Biochemist: The target is a PTS EIIA type-1 domain-containing protein from Atopobiaceae.

Target sequence: MGLFDLFSGRGGVCVLSPAAGEALPLSSCSDPVFAQGMMGRGVVLLPSEGRLCSPVDGSVEVVFDTLHAIGIRSDSGLDVMLHVGIDTVELNAAPFVAHVRVGDRVRAGQPLLDADLDAIRKAGKSTETVVTVTDADERQVSDFASGSLRRGDVLFSVR

Starting minibinder: SAFLYRLTVGVYKRVRRANGENTDILSDDDFAQIRRNFKIFIAALKAGKSLSTADVRSMRELQ

Here is the predicted structure of the unmutated complex.
Amino acid sequence: MGLFDLFSGRGGVCVLSPAAGEALPLSSCSDPVFAQGMMGRGVVLLPSEGRLCSPVDGSVEVVFDTLHAIGIRSDSGLDVMLHVGIDTVELNAAPFVAHVRVGDRVRAGQPLLDADLDAIRKAGKSTETVVTVTDADERQVSDFASGSLRRGDVLFSVR
Amino acid sequence: SAFLYRLTVGVYKRVRRANGENTDILSDDDFAQIRRNFKIFIAALKAGKSLSTADVRSMRELQ
């Protein structure tokens, strides 16, 4: 990946916000596994709504049995993970309704998951929602959003 | 799932890099450890458990 790709904006892939909310640096995430980048680079979102939409065009490759996270292989060959809340695996799918299955083709902006944000908070869990590329160690990840976003705004770019 | 396996590979490499280790070339022993880490990750998910930083780090040492 060369400097001209970053400068021109060509050759990059945009990863879109799955919901309206506030984007924060991934390093600010309350879970150090995510904050230290162990699950890849990306952004943490504090969502203001519980409908989570696909950040990319691609194929659903994993829907965790507990429904708190979904993995998508983008058409551009990126592994993108959407992880709703922190330690929400422990809620045993209770606050989540999935709208997709493994093997489904999805477009950016297509609903993936409904999360009951109030139920997550009532259970004592953070609603911090992590969006990362999990296989992009050899790529440049840049253009990190910060502050107020709408669904479908660019969260970050991968080149 | 191939996605989850690739995630496990990435985590392994990132943890080793965080410890100052070179991950450009992975040995057969590295891949054996990655497969053990994958089993641990899957078991944690089936048990409905989060992995802590310590859990993630231990996966690279003695599994």

Structural biologist: Every structure and every effect on binding here comes from computation, not experiment.

Biochemist: In the first round, is F3H predicted to strengthen or weaken the complex?

Structural biologist: It weakens it greatly. The binder's Phe3, on helix 1, nestles against the target's Glu61, Val62, Gly71, Ile72, Asp79, Val80 and Met81. With histidine, the binder has no reliable placement. A smaller, more polar ring probably suits this largely nonpolar pocket poorly.

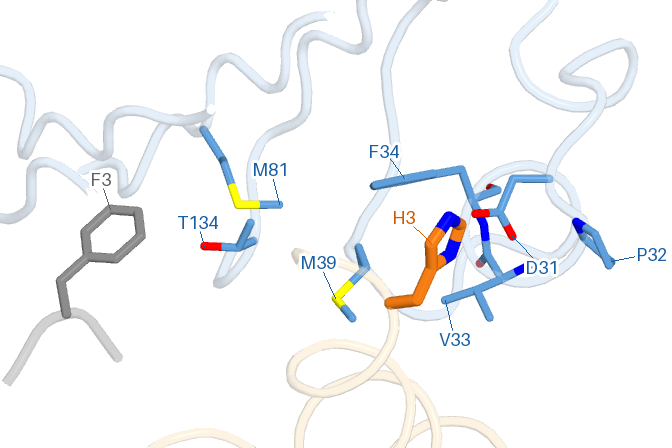
F3H overlaid on the earlier pose near the target's Met39, Met81 and Thr134, with the old side chain gray, the new one orange and target residues blue. Each close-up shows one of several predicted models, with close polar atoms joined by dashes; the discussion ignores those that don't recur across predictions.

Biochemist: If L45F went into the binder, would the modelled complex be more or less stable?

Structural biologist: Less stable. Either residue at this helix 2 position touches the target's Phe64. The binder's Ser50 gains contact with the target's Val89, but its Leu4 loses Phe64, so the bulkier ring may disturb the packing nearby.

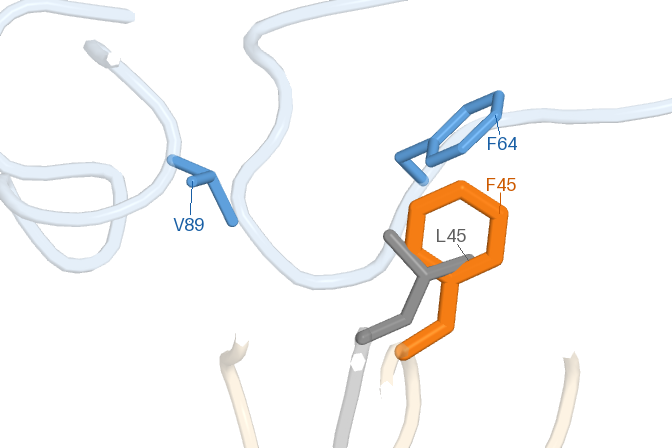
L45F with the target's Phe64 and Val89.

Biochemist: Judge the S1I/R6N variant: does predicted binding drop?

Structural biologist: Yes, steeply, and no dependable pose emerges. The binder's Ser1 only grazes the target's Glu61 and Val62, whereas its Arg6, on helix 1, forms salt bridges with the target's Glu61 and Asp79. Neutral asparagine cannot replace those, a plausible cause, though the mutations aren't separated.

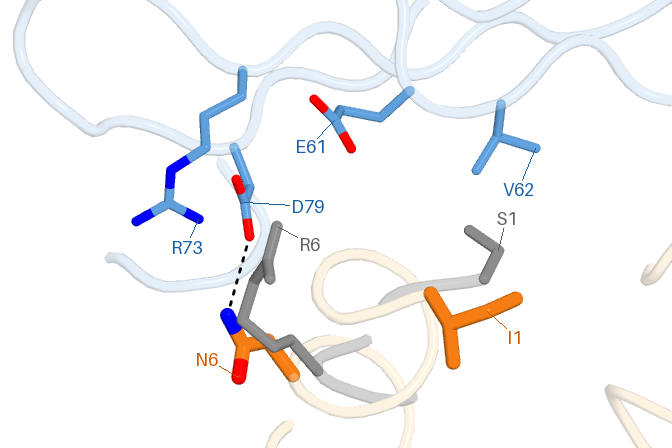
S1I/R6N with the target's Glu61, Val62, Arg73 and Asp79.

Biochemist: Say whether F3L raises predicted binding.

Structural biologist: It doesn't; it lowers it sharply. Leucine keeps much of the pocket and adds a backbone hydrogen bond to the target's Glu61, but loses Val80 and Met81. Nonpolar character alone seems insufficient without the ring's reach.

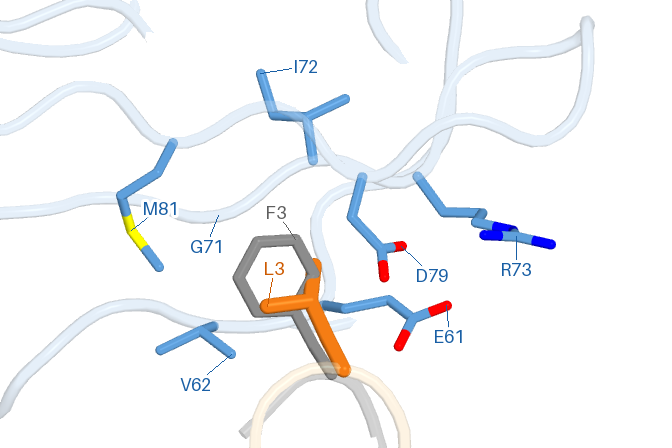
F3L with the target's Glu61, Val62, Ile72 and Met81.

Biochemist: Tell me whether the F3Y variant gains or loses computed affinity.

Structural biologist: It loses affinity. Tyrosine hydrogen-bonds to the backbone of the target's Val80 but gives up packing against Val80 and Met81. The binder's Leu4 also loses the target's Phe64, and its Arg6 loses the bridge to Glu61. Accommodating the hydroxyl may shift the helix.

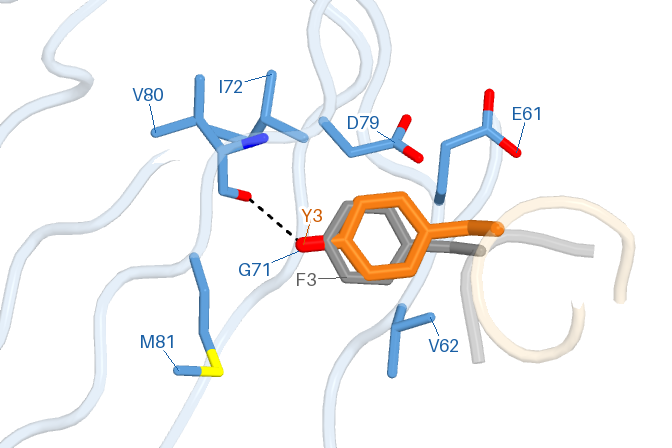
F3Y with the target's Glu61, Val80 and Met81.

Biochemist: Does L4V strengthen or weaken the predicted complex?

Structural biologist: It weakens it. The binder's Leu4, on helix 1, rests against the target's Val62 and Phe64, while valine only brushes Val62, apparently too short to cover this hydrophobic patch. Despite new contacts from the binder's Phe3 and Arg6, its Ser50 also loses a hydrogen bond to the target's Asp87.

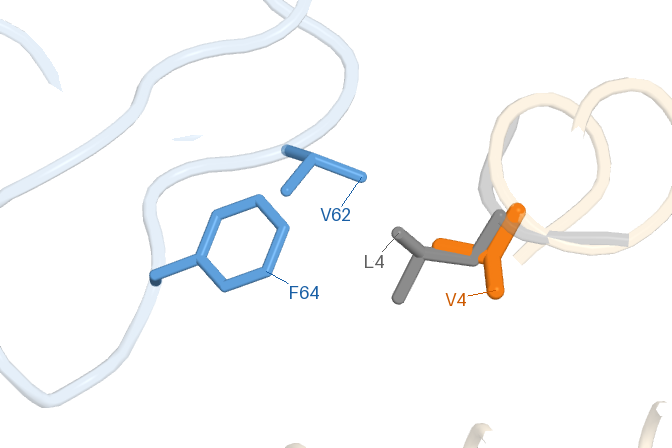
L4V with the target's Val62 and Phe64.

Biochemist: With R6K, would you expect a more or less stable complex?

Structural biologist: Less stable. Lysine still pairs with the target's Asp79 and still sits near the like-charged Arg73, but it trades Glu61 for Asp135. Charge alone evidently isn't enough; arginine's longer, broader side chain may be better at spanning Glu61 and Asp79.

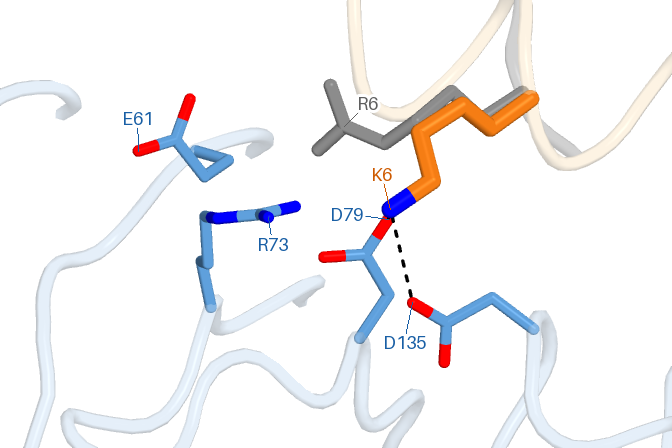
R6K with the target's Glu61, Arg73, Asp79 and Asp135.

Biochemist: Judge F3M: does modelled binding drop?

Structural biologist: Yes, it drops. Methionine reaches the target's Val80 and Met81 and makes a backbone hydrogen bond to Glu61, but misses Ile72. The binder's Arg14 also stops packing against the target's Asp137. A flexible chain probably fills the pocket less snugly than a flat ring.

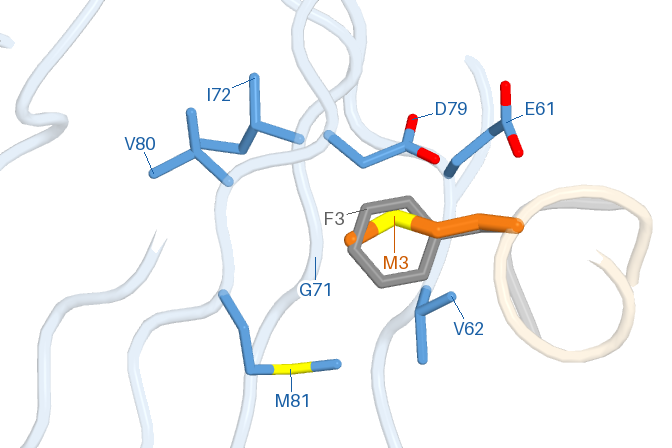
F3M with the target's Glu61, Ile72, Val80 and Met81.

Biochemist: Is R6Y predicted to raise binding?

Structural biologist: No, it lowers it drastically, leaving no trustworthy pose. Tyrosine has no positive charge to offer the target's Glu61 and Asp79. As a lone mutation, it strengthens the case that those salt bridges matter.

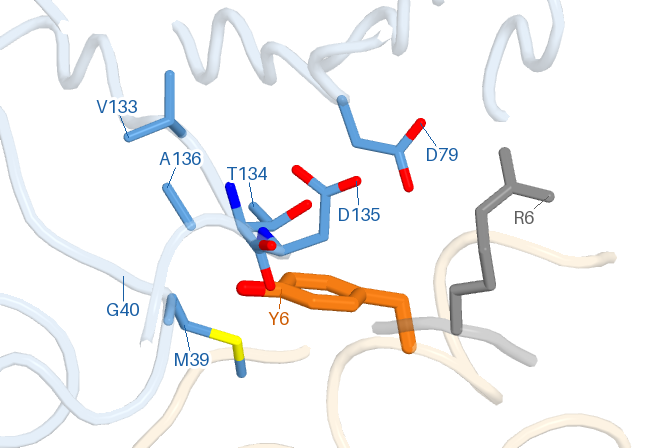
R6Y overlaid on the earlier pose near the target's Asp79, Thr134 and Asp135.

Biochemist: Does the F3W/K49H variant gain or lose predicted affinity?

Structural biologist: It gains affinity and becomes the best design so far. Trp3 keeps most of phenylalanine's contacts, extends to the target's Thr134, and swaps packing on Ile72 for a hydrogen bond to its backbone. The binder's loop residue 49 only skims the target's Val89, as lysine or histidine.

Elsewhere, the binder's Arg6, Leu51 and Ser52 gain contacts with the target's Arg73, Phe64 and Asp31 respectively, while its Leu4 loses Phe64 and its Ser50 loses Asp87. A large ring with a hydrogen-bond donor is an attractive explanation, but neither mutation is tested alone. Both carry forward.

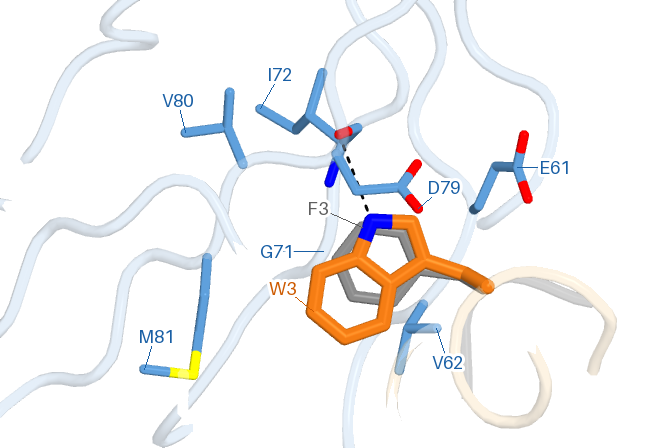
F3W with the target's Glu61, Ile72, Val80 and Met81.

Biochemist: On that background, does R6G/V11I strengthen or weaken the modelled complex?

Structural biologist: It weakens it severely. Glycine makes no lasting contact, giving up the salt bridges to the target's Glu61 and Asp79 and the packing against Arg73. Further along helix 1, the binder's residue 11 touches the target's Met38 as either valine or isoleucine. I suspect the missing arginine, though isoleucine could contribute.

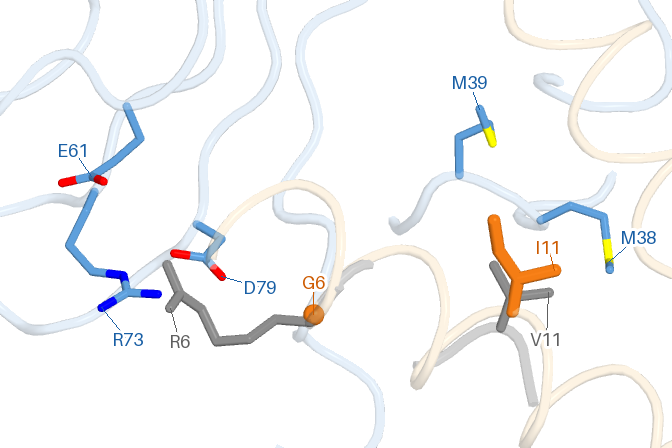
R6G/V11I with the target's Met38, Glu61, Arg73 and Asp79.

Biochemist: If V15I went in, would the computed complex be more or less stable?

Structural biologist: Less stable. Both side chains at this helix 1 position make only glancing contact with the target's Met38, so the contacts don't explain the loss.

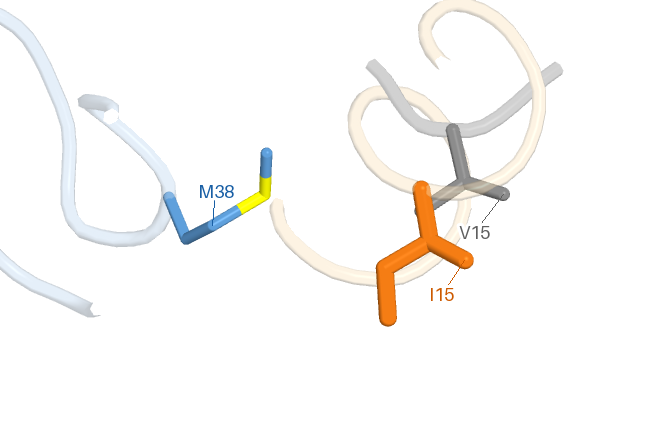
V15I with the target's Met38.

Biochemist: What about T23V: does predicted binding drop?

Structural biologist: No, it climbs, and Val23 joins the best design so far. Neither threonine nor valine in this binder loop has a consistent contact with the target. The effect could lie within the binder, but the interface offers no explanation.

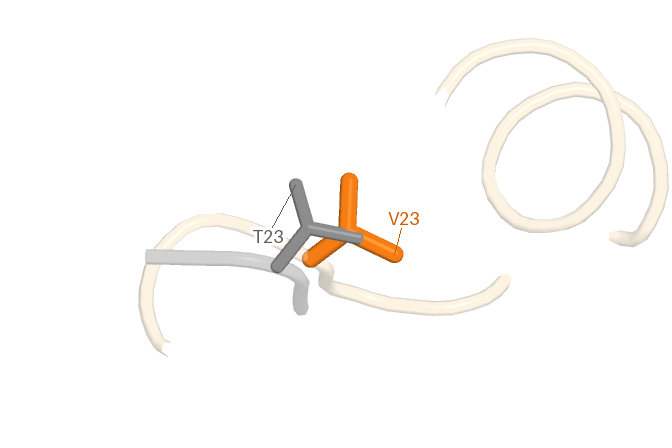
T23V, with no target residue close enough to be drawn.

Biochemist: Say whether R6G/L45K raises computed binding.

Structural biologist: It doesn't; binding falls a long way, with no credible pose. The binder gives up Arg6's salt bridges, and a charged lysine replaces the leucine lying against the target's Phe64. Either could hurt, and their shares can't be told apart.

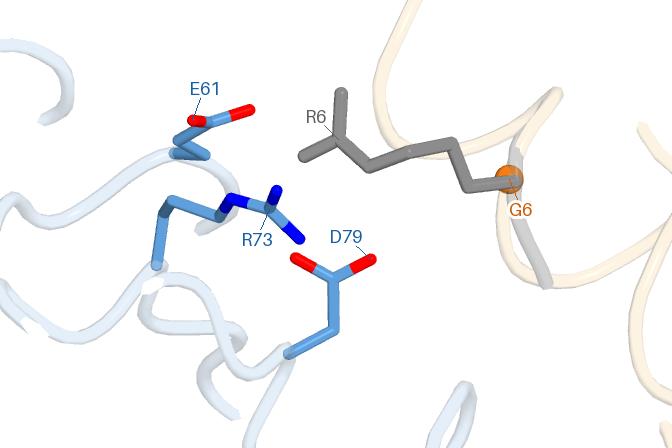
R6G overlaid on the earlier pose near the target's Glu61, Arg73 and Asp79.

Biochemist: Tell me whether G10N is expected to gain or lose affinity.

Structural biologist: It loses a great deal. The binder's Gly10, on helix 1, scarcely meets the target's Asp137. Asparagine hydrogen-bonds to the backbone of the target's Thr134, and the binder's Val11 picks up Met39. But the binder's Trp3, Arg6 and Arg14 lose their hold on the target's Val80, Glu61 and packing with Asp137, respectively. A side chain here may nudge the helix out of position.

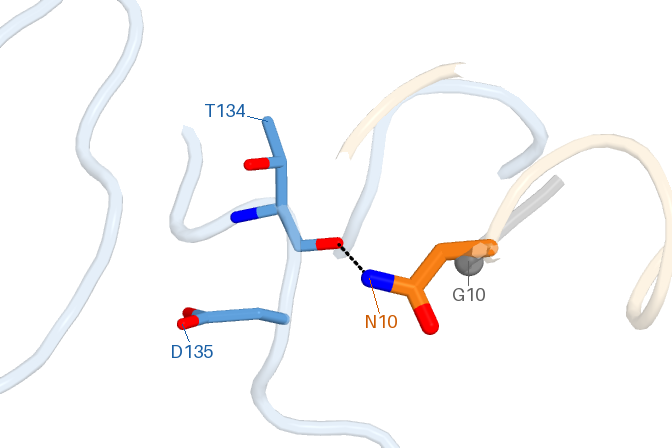
G10N with the target's Thr134 and Asp135.

Biochemist: Does D55V strengthen or weaken the predicted complex?

Structural biologist: It strengthens it, so Val55 enters the best design so far. Both residues at this helix 3 position lie against the target's Val33 and Met39, and valine presumably suits those nonpolar neighbours better than a carboxylate that prefers water. The binder's Leu51 also gains the target's Met39 and Met81.

The improvement comes even though the binder's Trp3 loses the target's Val80, its Arg14 stops packing against Asp137, and its Arg17 loses a salt bridge to Glu138.

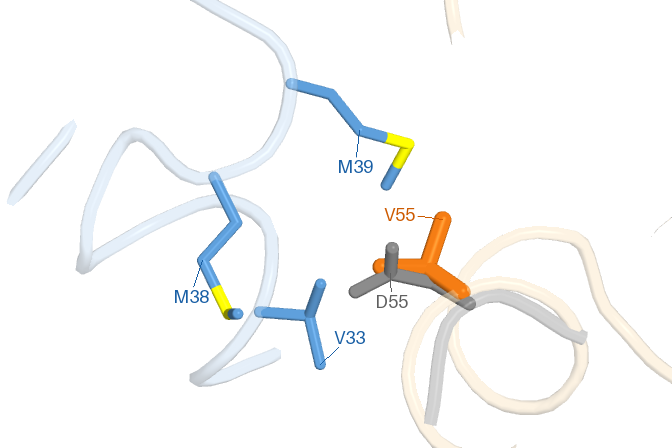
D55V with the target's Val33, Met38 and Met39.

Biochemist: Would G48R make the modelled complex more or less stable?

Structural biologist: About equally stable, so it isn't kept. The binder's loop residue Gly48 hardly reaches the target's Val89, while arginine leans on Thr66. The Trp3, Arg14 and Arg17 contacts just lost return, but the binder's Leu51 lets go of the target's Met81. These changes may offset each other.

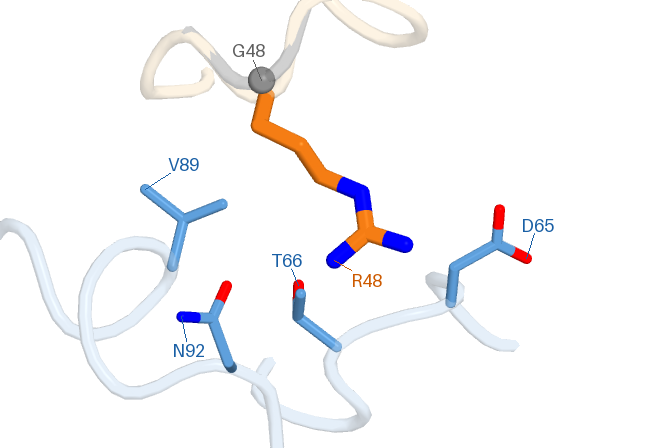
G48R with the target's Asp65, Thr66, Val89 and Asn92.

Biochemist: Judge the H49R variant: does computed binding drop?

Structural biologist: No, it holds about steady, and His49 stays. Either side chain only skirts the target's Val89, and the contacts elsewhere shift just as with G48R. This loop position seems to contribute little directly.

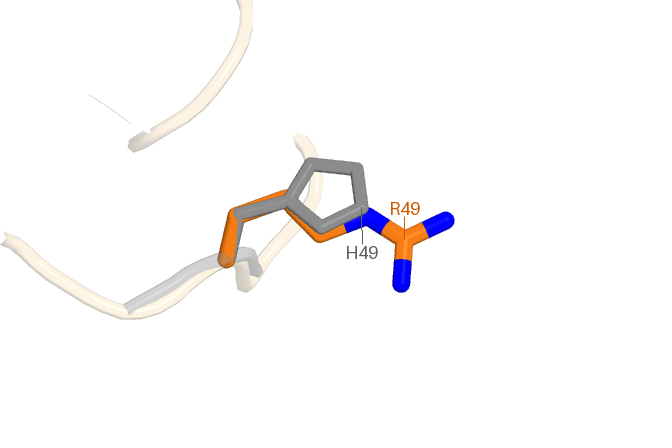
H49R, with no target residue close enough to be drawn.

Biochemist: Say whether S1T/L7P raises predicted binding.

Structural biologist: It doesn't; it lowers it heavily, and the binder finds no convincing placement. Its Ser1 is peripheral, but its Leu7 sits against the target's Met39 and Thr134. Proline would remove that side chain and probably distort helix 1 beside Arg6. That makes it the likelier cause, though it isn't isolated.

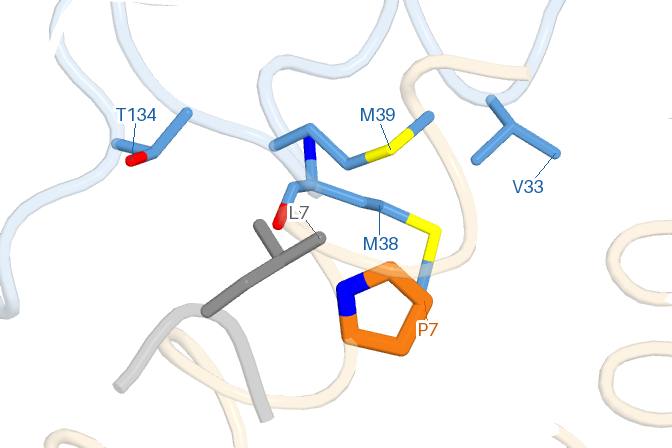
L7P overlaid on the earlier pose near the target's Val33, Met38, Met39 and Thr134.

Biochemist: Which design is best overall?

Structural biologist: The one carrying F3W/T23V/K49H/D55V. Its predicted binding is far better than the starting design's, and its interface is modelled with confidence.

Final sequence: SAWLYRLTVGVYKRVRRANGENVDILSDDDFAQIRRNFKIFIAALKAGHSLSTAVVRSMRELQ

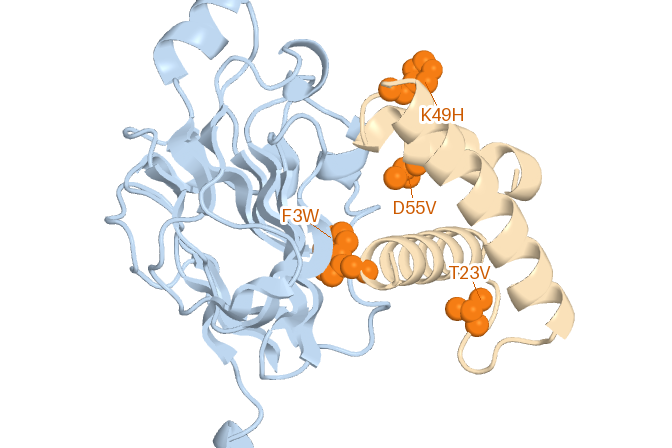
The whole final complex, with the target pale blue, the binder pale orange and the side chains that differ from the start as orange spheres.

Biochemist: What does this target want from a binder?

Structural biologist: On helix 1, the predictions favor a large aromatic residue at position 3, in the pocket around the target's Val62, Gly71 and Met81. The best design has tryptophan there, hydrogen-bonded to the backbone of Ile72. They also favor arginine at 6 to bridge the target's Glu61 and Asp79, leucine at 4 against Val62, and glycine at 10. The binder's Leu7, Val11 and Arg14 complete that face against the target's Met38, Met39 and Thr134, though none is varied alone.

On the other helices, they favor nonpolar side chains: leucine at 45 against the target's Phe64, and valine at 55 against Val33 and Met39. The binder's Leu51 adds packing around the target's Phe64 and Met81, and its Ser52 hydrogen-bonds to Asp31. Away from the interface, valine is preferred at 23 for unclear reasons, while arginine at 48 or 49 brings no clear gain.

The predictions argue against histidine, leucine, methionine or tyrosine at 3, replacing Arg6 even with lysine, shortening Leu4, enlarging Gly10, Val15 or Leu45, leaving aspartate at 55, and probably proline within helix 1. An added hydrogen bond is no guarantee of improvement if the surrounding packing and salt bridges suffer.